Designing a minibinder against an Erythrobacteraceae GTPase

The target is a GTPase from Erythrobacteraceae, or possibly one domain of it: MAGADEVIFVYNADGGLASRAMDAVHKIVRPETYACDLCMITHGALTMRREWRTFTRRLGVPNRALHRDEFAREFPGCGFAWPAVIARSGAACELLVSRQELAGMTTVAELATAVERALSRR

The starting design is a 68-residue minibinder with three helices: LSEEEREMLRDSIIAEYEESPNDDRPNPADWGGDEGYRNYFVLDLFLRAIENGELDALIAEARRLRAQ

Modelled complex:
């Protein structure tokens, strides 16, 4: 379909356990200032929303999630404003859903539609 | 944390735990690649801290470790 080897969902958050704990506090106590719309769409304070898990399992392209520190370590030549959704083809990275597009979304359905549409346009 | 904020944390953590069915929880054998296990591990830490009245201590430890 789009020719991408995989889709990567990159959170604007660090992946360590302490960071996850402090992010959970932030999301619960002051959600309006939490700067990762992808995180808010796909997860509660910590666990993945069932609708999102269903979508990622049924997406016809291999996919995974990375935190920004993990992405930078694995793909040092690819930098975007996080959070973002990335299509990887070999060593090349392409922006599928930008930080600005994610900021306009609140639901799993909106995000899933945007990902499918972006993949179809490739 | 204020008393109100502590109650918000308690209620939200308990609700999230109750909405996460046991059969959807990750298997510990998937440690290296299982993002869900890490999230569940932290959820369980919060739940235990709430049950034991140790929420402030958990948050203080997390803040200290993140600063390292």
């Amino acid at each position: 379909m789009a020719g991408a080897d995989e889709v990567i969902f990159v959170y604007n958050a660090d992946g360590g356990l302490a960071s996850r704990a402090m992010d959970a506090v932030h999301k619960i106590v002051r959600p309006e200032t939490y700067a990762c719309d992808l995180c808010m769409i796909t997860h509660g304070a910590l666990t993945m929303r069932r609708e999102w898990r269903t979508f990622t399992r049924r997406l016809g392209v291999p996919n995974r999630a990375l935190h920004r520190d993990e992405f930078a370590r694995e793909f040092p030549g690819c930098g975007f404003a996080w959070p973002a959704v990335i299509a990887r083809s070999g060593a090349a990275c392409e922006l599928l859903v930008s930080r600005q597009e994610l900021a306009g979304m609140t639901t799993v359905a909106e995000l899933a539609t945007a990902v499918e549409r972006a993949l179809s346009r490739r | 944390l204020s008393e109100e904020e502590r109650e918000m944390l308690r209620d939200s953590i308990i609700a999230e735990y109750e909405e996460s069915p046991n059969d959807d929880r990750p298997n510990p054998a998937d440690w290296g690649g299982d993002e869900g296990y890490r999230n569940y591990f932290v959820l369980d830490l919060f739940l235990r801290a709430i049950e034991n009245g140790e929420l402030d201590a958990l948050i203080a430890e997390a803040r200290r470790l993140r600063a390292q």

The site on the target includes a helical stretch with exposed hydrophobic residues (Leu17, Ala21, Met22, Val25, Ile28 and Val29) and a loop running from His43 to Met48. Arg20, Arg30, Arg50 and Arg53 add positive charge. The binder's first helix lies against Ile28 and Val29 and reaches the loop, its second spans Leu17, Arg20 and Leu46, and its third covers Met22.

All structures and effects on binding described here come from computation, not experiment. Each trial makes several changes to the working design, the best so far, and is compared with it.

1. With lysine in place of Glu16 and tyrosine in place of Phe46, the binder ranks far worse. Glu16 normally hydrogen bonds to the target's backbone at Ala45, Leu46 and Thr47, and to the Thr47 side chain, while Phe46 rests on the target's Ala21 and Val25. The variant has no reliable pose, but lysine cannot accept those bonds, and tyrosine may push a hydroxyl into a greasy patch.

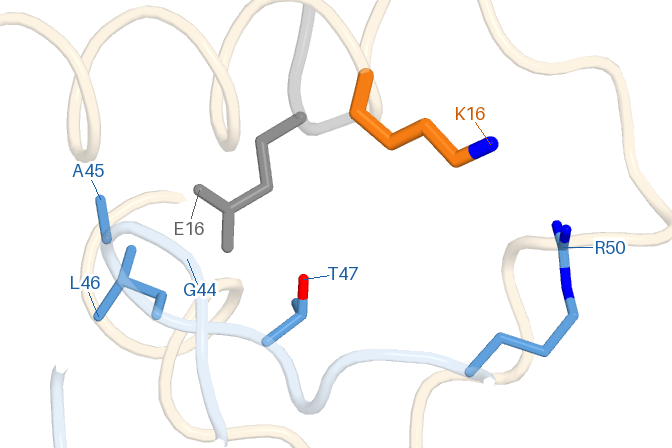
Lysine (orange) in place of Glu16 (gray), overlaid on the earlier pose, with target residues Gly44 to Thr47 and Arg50 in blue. Only one of the repeated predictions is pictured each time, with dashes for its possible hydrogen bonds; the text counts only contacts that most of the models share.

2. Leucine in place of both Glu5 and Glu16, with tryptophan in place of Phe46, is predicted to bind far worse. No dependable complex emerges. Leucine can reproduce neither Glu5's salt bridge to the target's Arg30 nor Glu16's bonds to the loop, and tryptophan may fit poorly where phenylalanine sits.

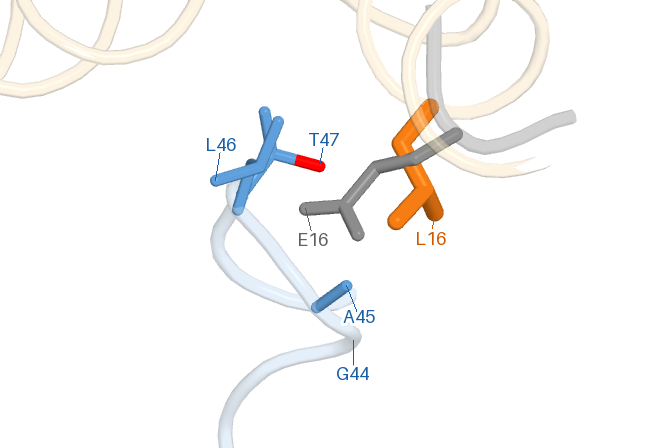
Leucine in place of Glu16, beside target residues Gly44 to Thr47.

3. Lysine in place of Leu43, leucine in place of Phe46 and tyrosine in place of Arg66 underperform badly in silico. In the working design, Leu43 meets the target's Leu46, and Arg66 lies along its Ser19 and Met22. The new contacts are uncertain, though a charge against Leu46 and a smaller residue at binder position 46 could both disrupt hydrophobic packing.

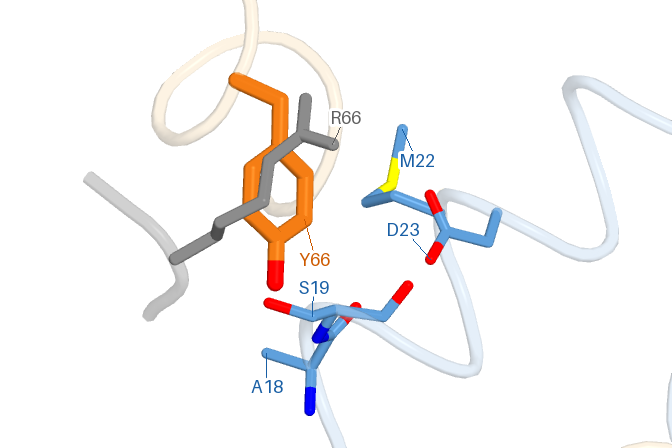
Tyrosine in place of Arg66, overlaid on the earlier pose near the target's Ala18, Ser19, Met22 and Asp23.

4. Glutamine in place of Glu35 and leucine in place of Ala62 rank worse. Position 35 trades a salt bridge with the target's Arg20 for hydrogen bonds to Arg20, His67 and Glu70, and Leu62 reaches beyond the target's Met22 to Ala18 and Ala21. Packing slips elsewhere, including between binder Ile59 and target Val25, so the additions apparently fail to repay the losses.

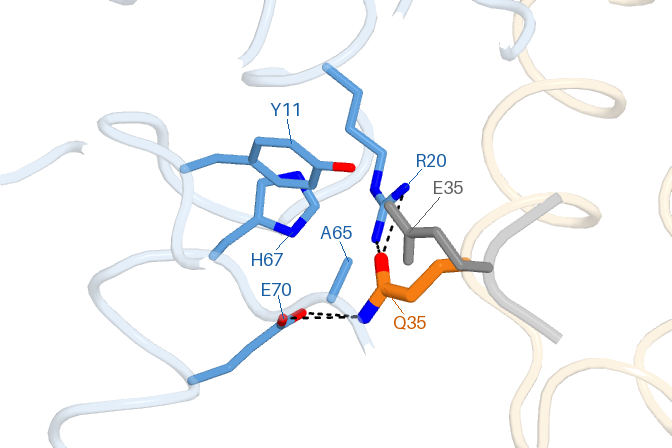
Glutamine in place of Glu35, with the target's Arg20, His67 and Glu70.

5. Predicted binding is worse with serine in place of Asn39 and isoleucine in place of Leu65. Serine keeps asparagine's hydrogen bonds to the target's Arg20 and Leu46 backbone, but leans on Thr47 instead of Leu46. Ile65 gains a firmer contact with the target's Ala18. The lost packing against Leu46 is a plausible cost.

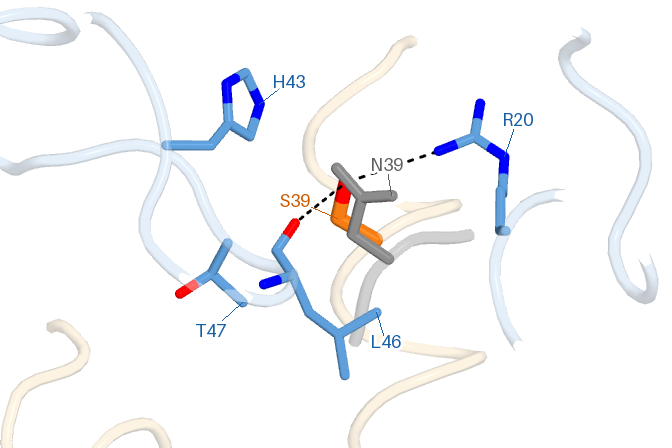
Serine in place of Asn39, among the target's Arg20, His43, Leu46 and Thr47.

6. This trial puts aspartate in place of Glu16, lysine in place of Glu35 and tryptophan in place of Arg63, and ranks far worse. Asp16 still bonds to the target's loop, and Trp63 still touches its Met22. Lys35, however, gives up the salt bridge to target Arg20, and binder Asp24 loses its own to Arg53. The charge reversal is a reasonable suspect, as is looser packing along the first helix.

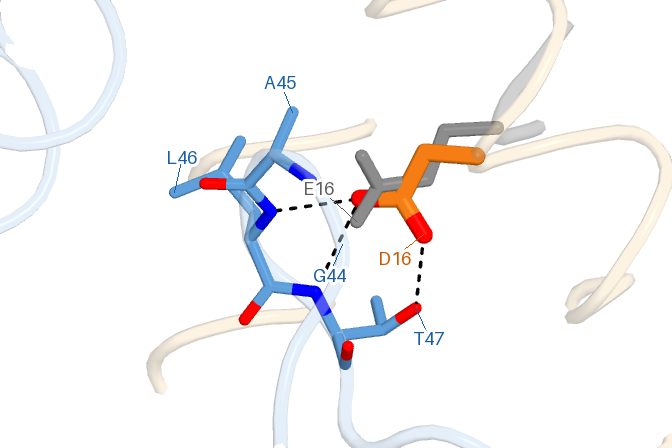
Aspartate in place of Glu16, beside target residues Gly44 to Thr47.

7. Phenylalanine in place of both Leu43 and Arg66 is predicted to bind far worse. The original residues contact the target at Leu46 and at Ser19 and Met22, respectively. Rigid rings may be hard to accommodate, but the variant cannot be placed well enough to tell.

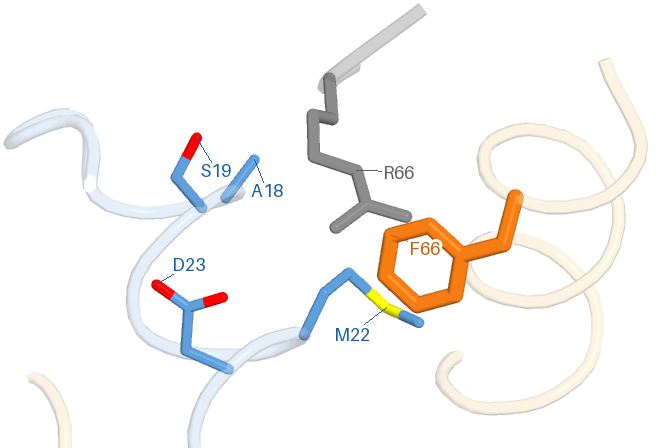
Phenylalanine in place of Arg66, overlaid on the earlier pose near the target's Ser19 and Met22.

8. A variant with glutamine in place of Glu5, phenylalanine in place of Leu9 and tyrosine in place of Arg38 ranks far worse. Gln5 stays on the target's Val29 without the salt bridge to Arg30, and Phe9 holds the target's Val25 and Ile28 but loses Val29. Tyr38 preserves packing while removing a positive charge near target Arg20. Any relief there seems outweighed, perhaps by the losses on the first helix.

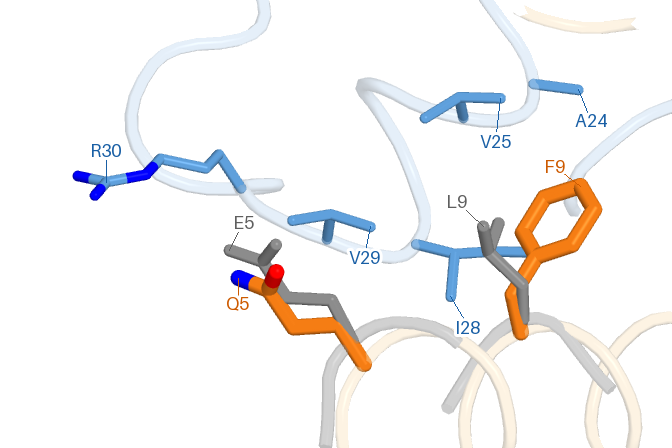
Phenylalanine in place of Leu9 and glutamine in place of Glu5, with the target's Val25, Ile28, Val29 and Arg30.

9. Glutamate in place of Asp23, glycine in place of Asp24 and proline in place of Glu35 underperform in silico. Position 23 has no lasting contact in either form. The other changes remove salt bridges to the target's Arg53 and Arg20, which may explain the decline, and proline could also strain the second helix.

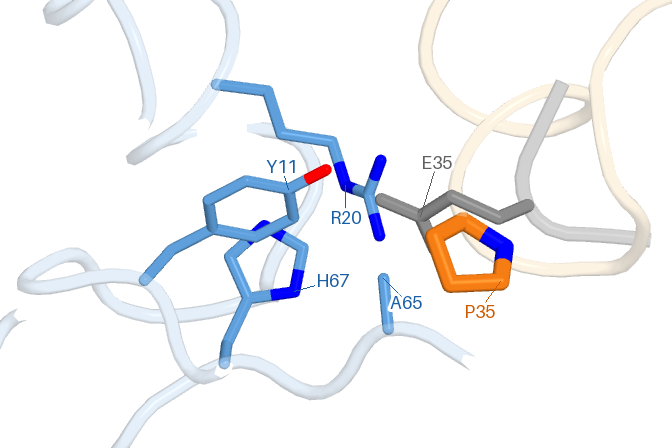
Proline in place of Glu35, near the target's Tyr11, Arg20, Ala65 and His67.

10. With isoleucine in place of both Glu19 and Asn39, the design ranks far worse. Glu19 only grazes the target's Arg50, whereas Asn39 links its Arg20 and Leu46 backbone. The variant's pose is unresolved, but isoleucine's side chain cannot hydrogen bond, making position 39 the likelier problem.

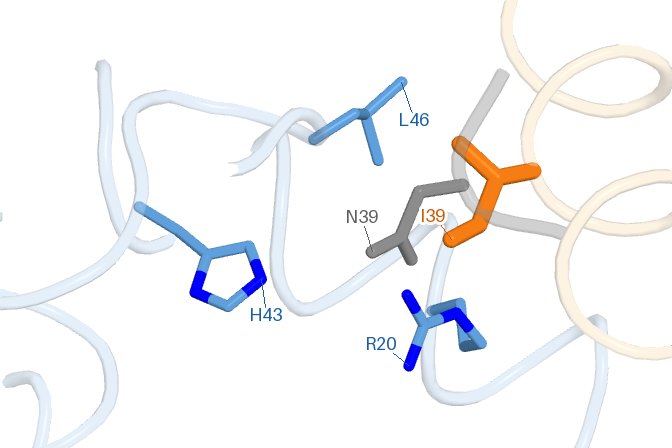
Isoleucine in place of Asn39, with the target's Arg20, His43 and Leu46.

11. Isoleucine in place of Arg25, alanine in place of Glu35 and proline in place of Arg38 are predicted to bind worse. Ile25 merely brushes the target's Arg53, whose salt bridge with binder Asp24 disappears. Ala35 cannot pair with target Arg20, and Pro38 touches Arg20 but no longer Leu17. Again, losing the acid at position 35 accompanies a decline.

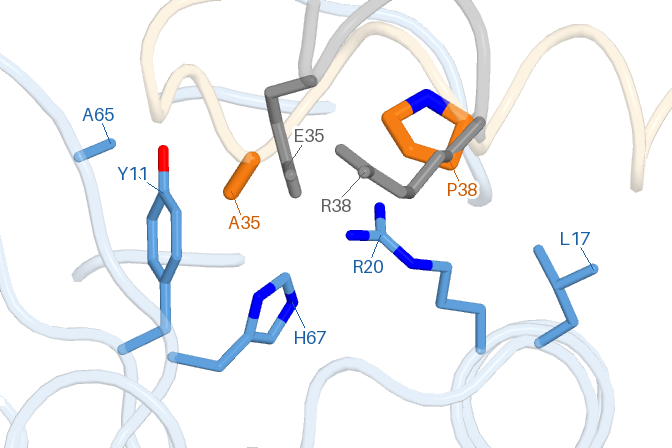
Proline in place of Arg38 and alanine in place of Glu35, near the target's Leu17, Arg20 and His67.

12. Glutamate in place of both Asp23 and Gly36, with valine in place of Ile59, ranks better. Where glycine has no stable contact, Glu36 settles against the target's Thr47 and Met48 and hydrogen bonds to the Met48 backbone. Binder Phe46 also gains contact with target Leu46. This wider hold on the loop probably helps, since Glu23 makes no regular contact, Val59 keeps target Met22 but loses Val25, and Asp24 loses its bridge to target Arg53. All three changes enter the working design, which until now has been the starting sequence.

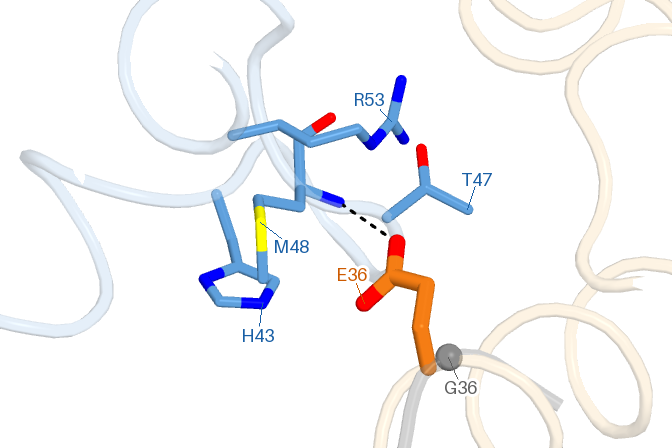
Glutamate in place of Gly36, with the target's His43, Thr47, Met48 and Arg53.

13. Valine in place of Met8 and phenylalanine in place of Arg66 underperform the new working design in silico. Methionine spans the target's Ile28 and Val29, while the shorter valine scarcely reaches Ile28. Phe66 lies on the target's Ser19 and Met22, but binder Leu9 and Val59 lose hold of Val29 and Met22, respectively. Thinner hydrophobic coverage is the likely cost.

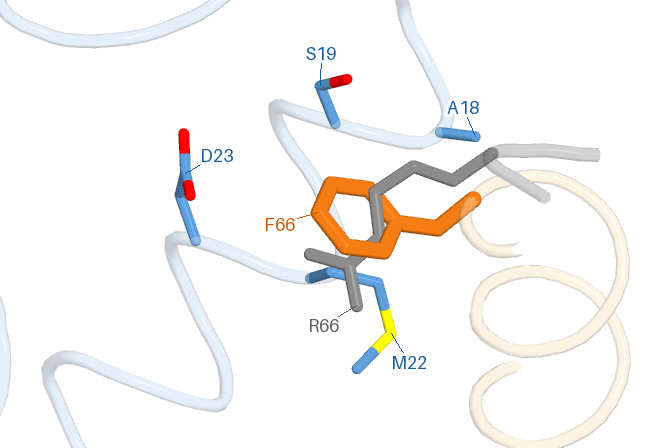
Phenylalanine in place of Arg66, beside the target's Ala18, Ser19, Met22 and Asp23.

14. With tyrosine in place of Glu5 and isoleucine in place of Val59, the design is predicted to bind better. In the working design, Glu5 by now contacts only the target's Val29. Tyrosine keeps that contact and adds a hydrogen bond to Arg30, a sensible match for a spot that is part greasy and part polar. The restored Ile59 again reaches target Val25. Either change or both may be responsible, and both are carried forward.

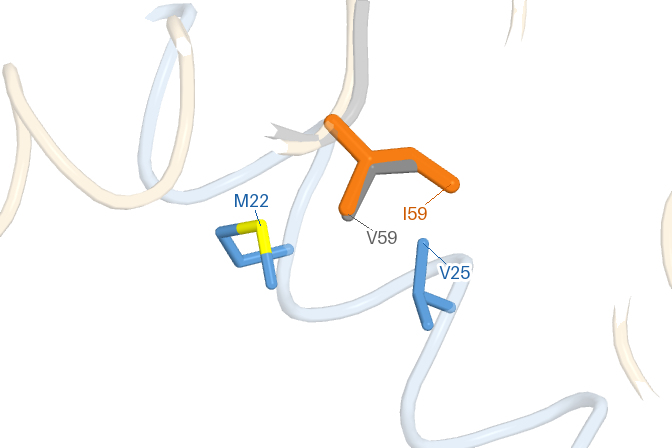
Isoleucine in place of Val59, with the target's Met22 and Val25.

15. Aspartate in place of Glu16 and leucine in place of Arg66 rank worse. Asp16 retains the hydrogen bonds to the target's loop, but its packing shifts from Gly44 and Leu46 toward Thr47, which binder Glu36 stops touching. Leu66 adds contact with target Ala18. Glutamate's extra length may suit the loop better, although the loss of Arg66 could also matter.

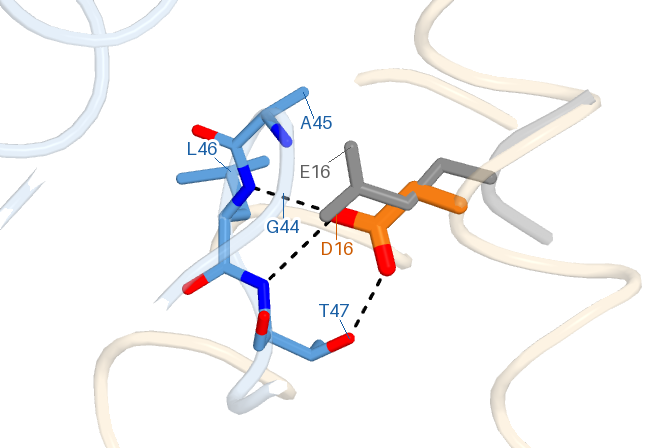
Aspartate in place of Glu16, with the target's Gly44, Ala45, Leu46 and Thr47.

16. Methionine in place of Arg25, phenylalanine in place of Leu58 and valine in place of Ile59 underperform by a wide margin in silico. Neither Arg25 nor Leu58 consistently touches the target, Val59 has been tolerated before, and no trustworthy pose results. The contacts do not explain a drop this large.

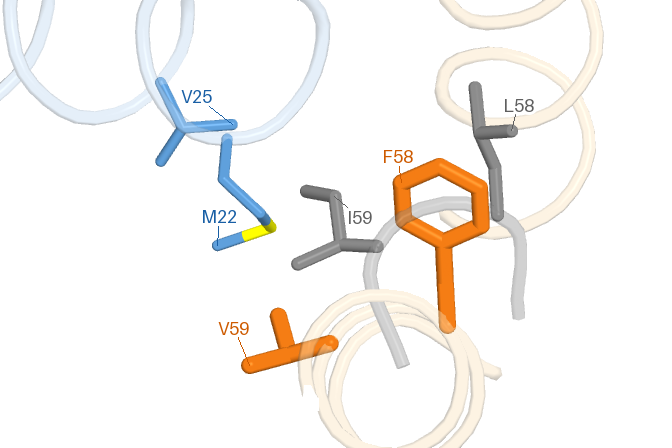
Valine in place of Ile59 and phenylalanine in place of Leu58, overlaid on the earlier pose by the target's Met22 and Val25.

17. Predicted binding is far worse with glycine in place of both Tyr40 and Ala62 and isoleucine in place of Leu65. Tyr40 and Ala62 sit against the target's Thr47 and Met22, and Leu65 skims its Ala18. The variant's placement is uncertain, but glycine strips away packing surface and tends to destabilize helices.

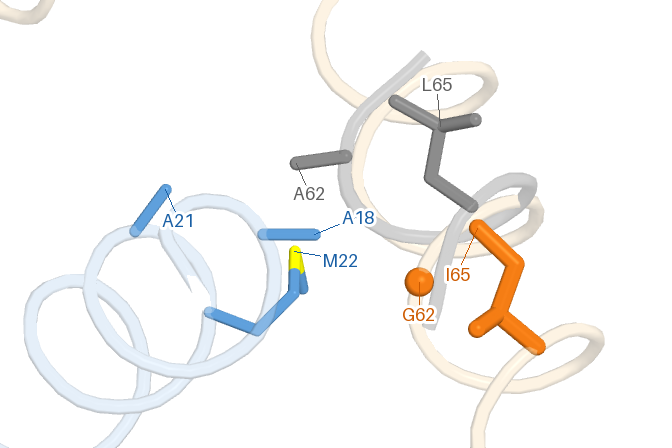
Glycine in place of Ala62 and isoleucine in place of Leu65, overlaid on the earlier pose near the target's Ala18, Ala21 and Met22.

18. Glycine in place of Leu9, with leucine in place of both Ser20 and Asn39, ranks far worse. Leu9 nestles among the target's Val25, Ile28 and Val29, while Ser20 hydrogen bonds to target Thr47 and Asn39 to Arg20 and Leu46. No clear pose is found, plausibly because hydrophobic and polar anchors go together.

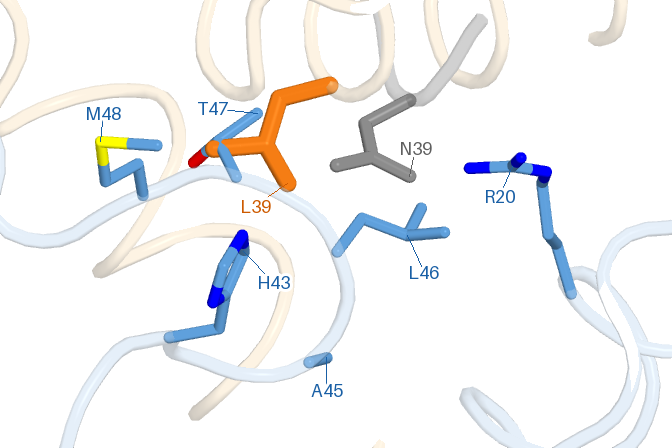
Leucine in place of Asn39, overlaid on the earlier pose among the target's Arg20, His43 and Ala45 to Met48.

The best design overall comes from trial 14 and ranks far better than the start, with a confidently predicted interface. It carries tyrosine in place of Glu5 and glutamate in place of both Asp23 and Gly36.

Its sequence is: LSEEYREMLRDSIIAEYEESPNEDRPNPADWGGDEEYRNYFVLDLFLRAIENGELDALIAEARRLRAQ

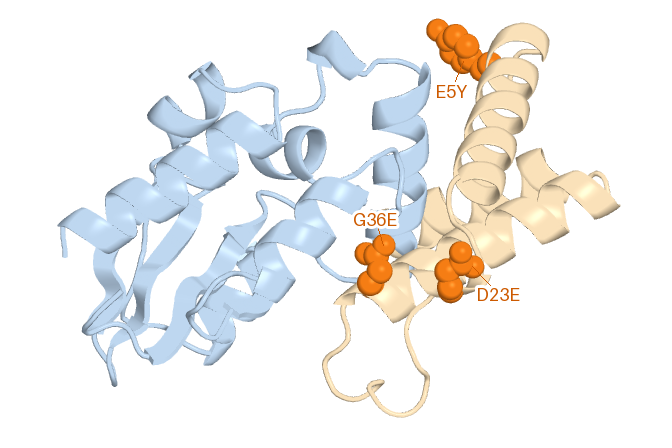
The final complex, with the target in pale blue, the binder in pale orange and side chains that differ from the start as orange spheres.

For this target, the predictions favor well-fitted polar side chains at the loop from Gly44 to Met48. The binder's Glu16, Glu36 and Asn39 bond to its backbone, supported by Ser20 and Tyr40 at Thr47. They also favor glutamate at binder position 35, paired with the target's Arg20 despite nearby Glu70. Because changes come in groups, each preference is an inference.

Along the target's helical stretch, the favored surface is largely hydrophobic. Binder Met8, Leu9 and Ile13 cover the patch around Ile28, and Val42, Leu43 and Phe46 gather around target Leu46 and Ala21. Binder Ile59 spans Met22 and Val25, with Ala62, Arg63 and Arg66 also against Met22, and Tyr5 suits the edge at the target's Val29 and Arg30.

The predictions argue against shortening binder Glu16 or Asn39, removing or reversing the charge at 16 or 35, putting a hydrophobic residue at 39, replacing Leu43, Phe46 or Arg66, and introducing glycine or proline into the helices. Extra contact with the target's Ala18 appears only in variants that rank worse, so new contacts look most promising when the main anchors stay in place.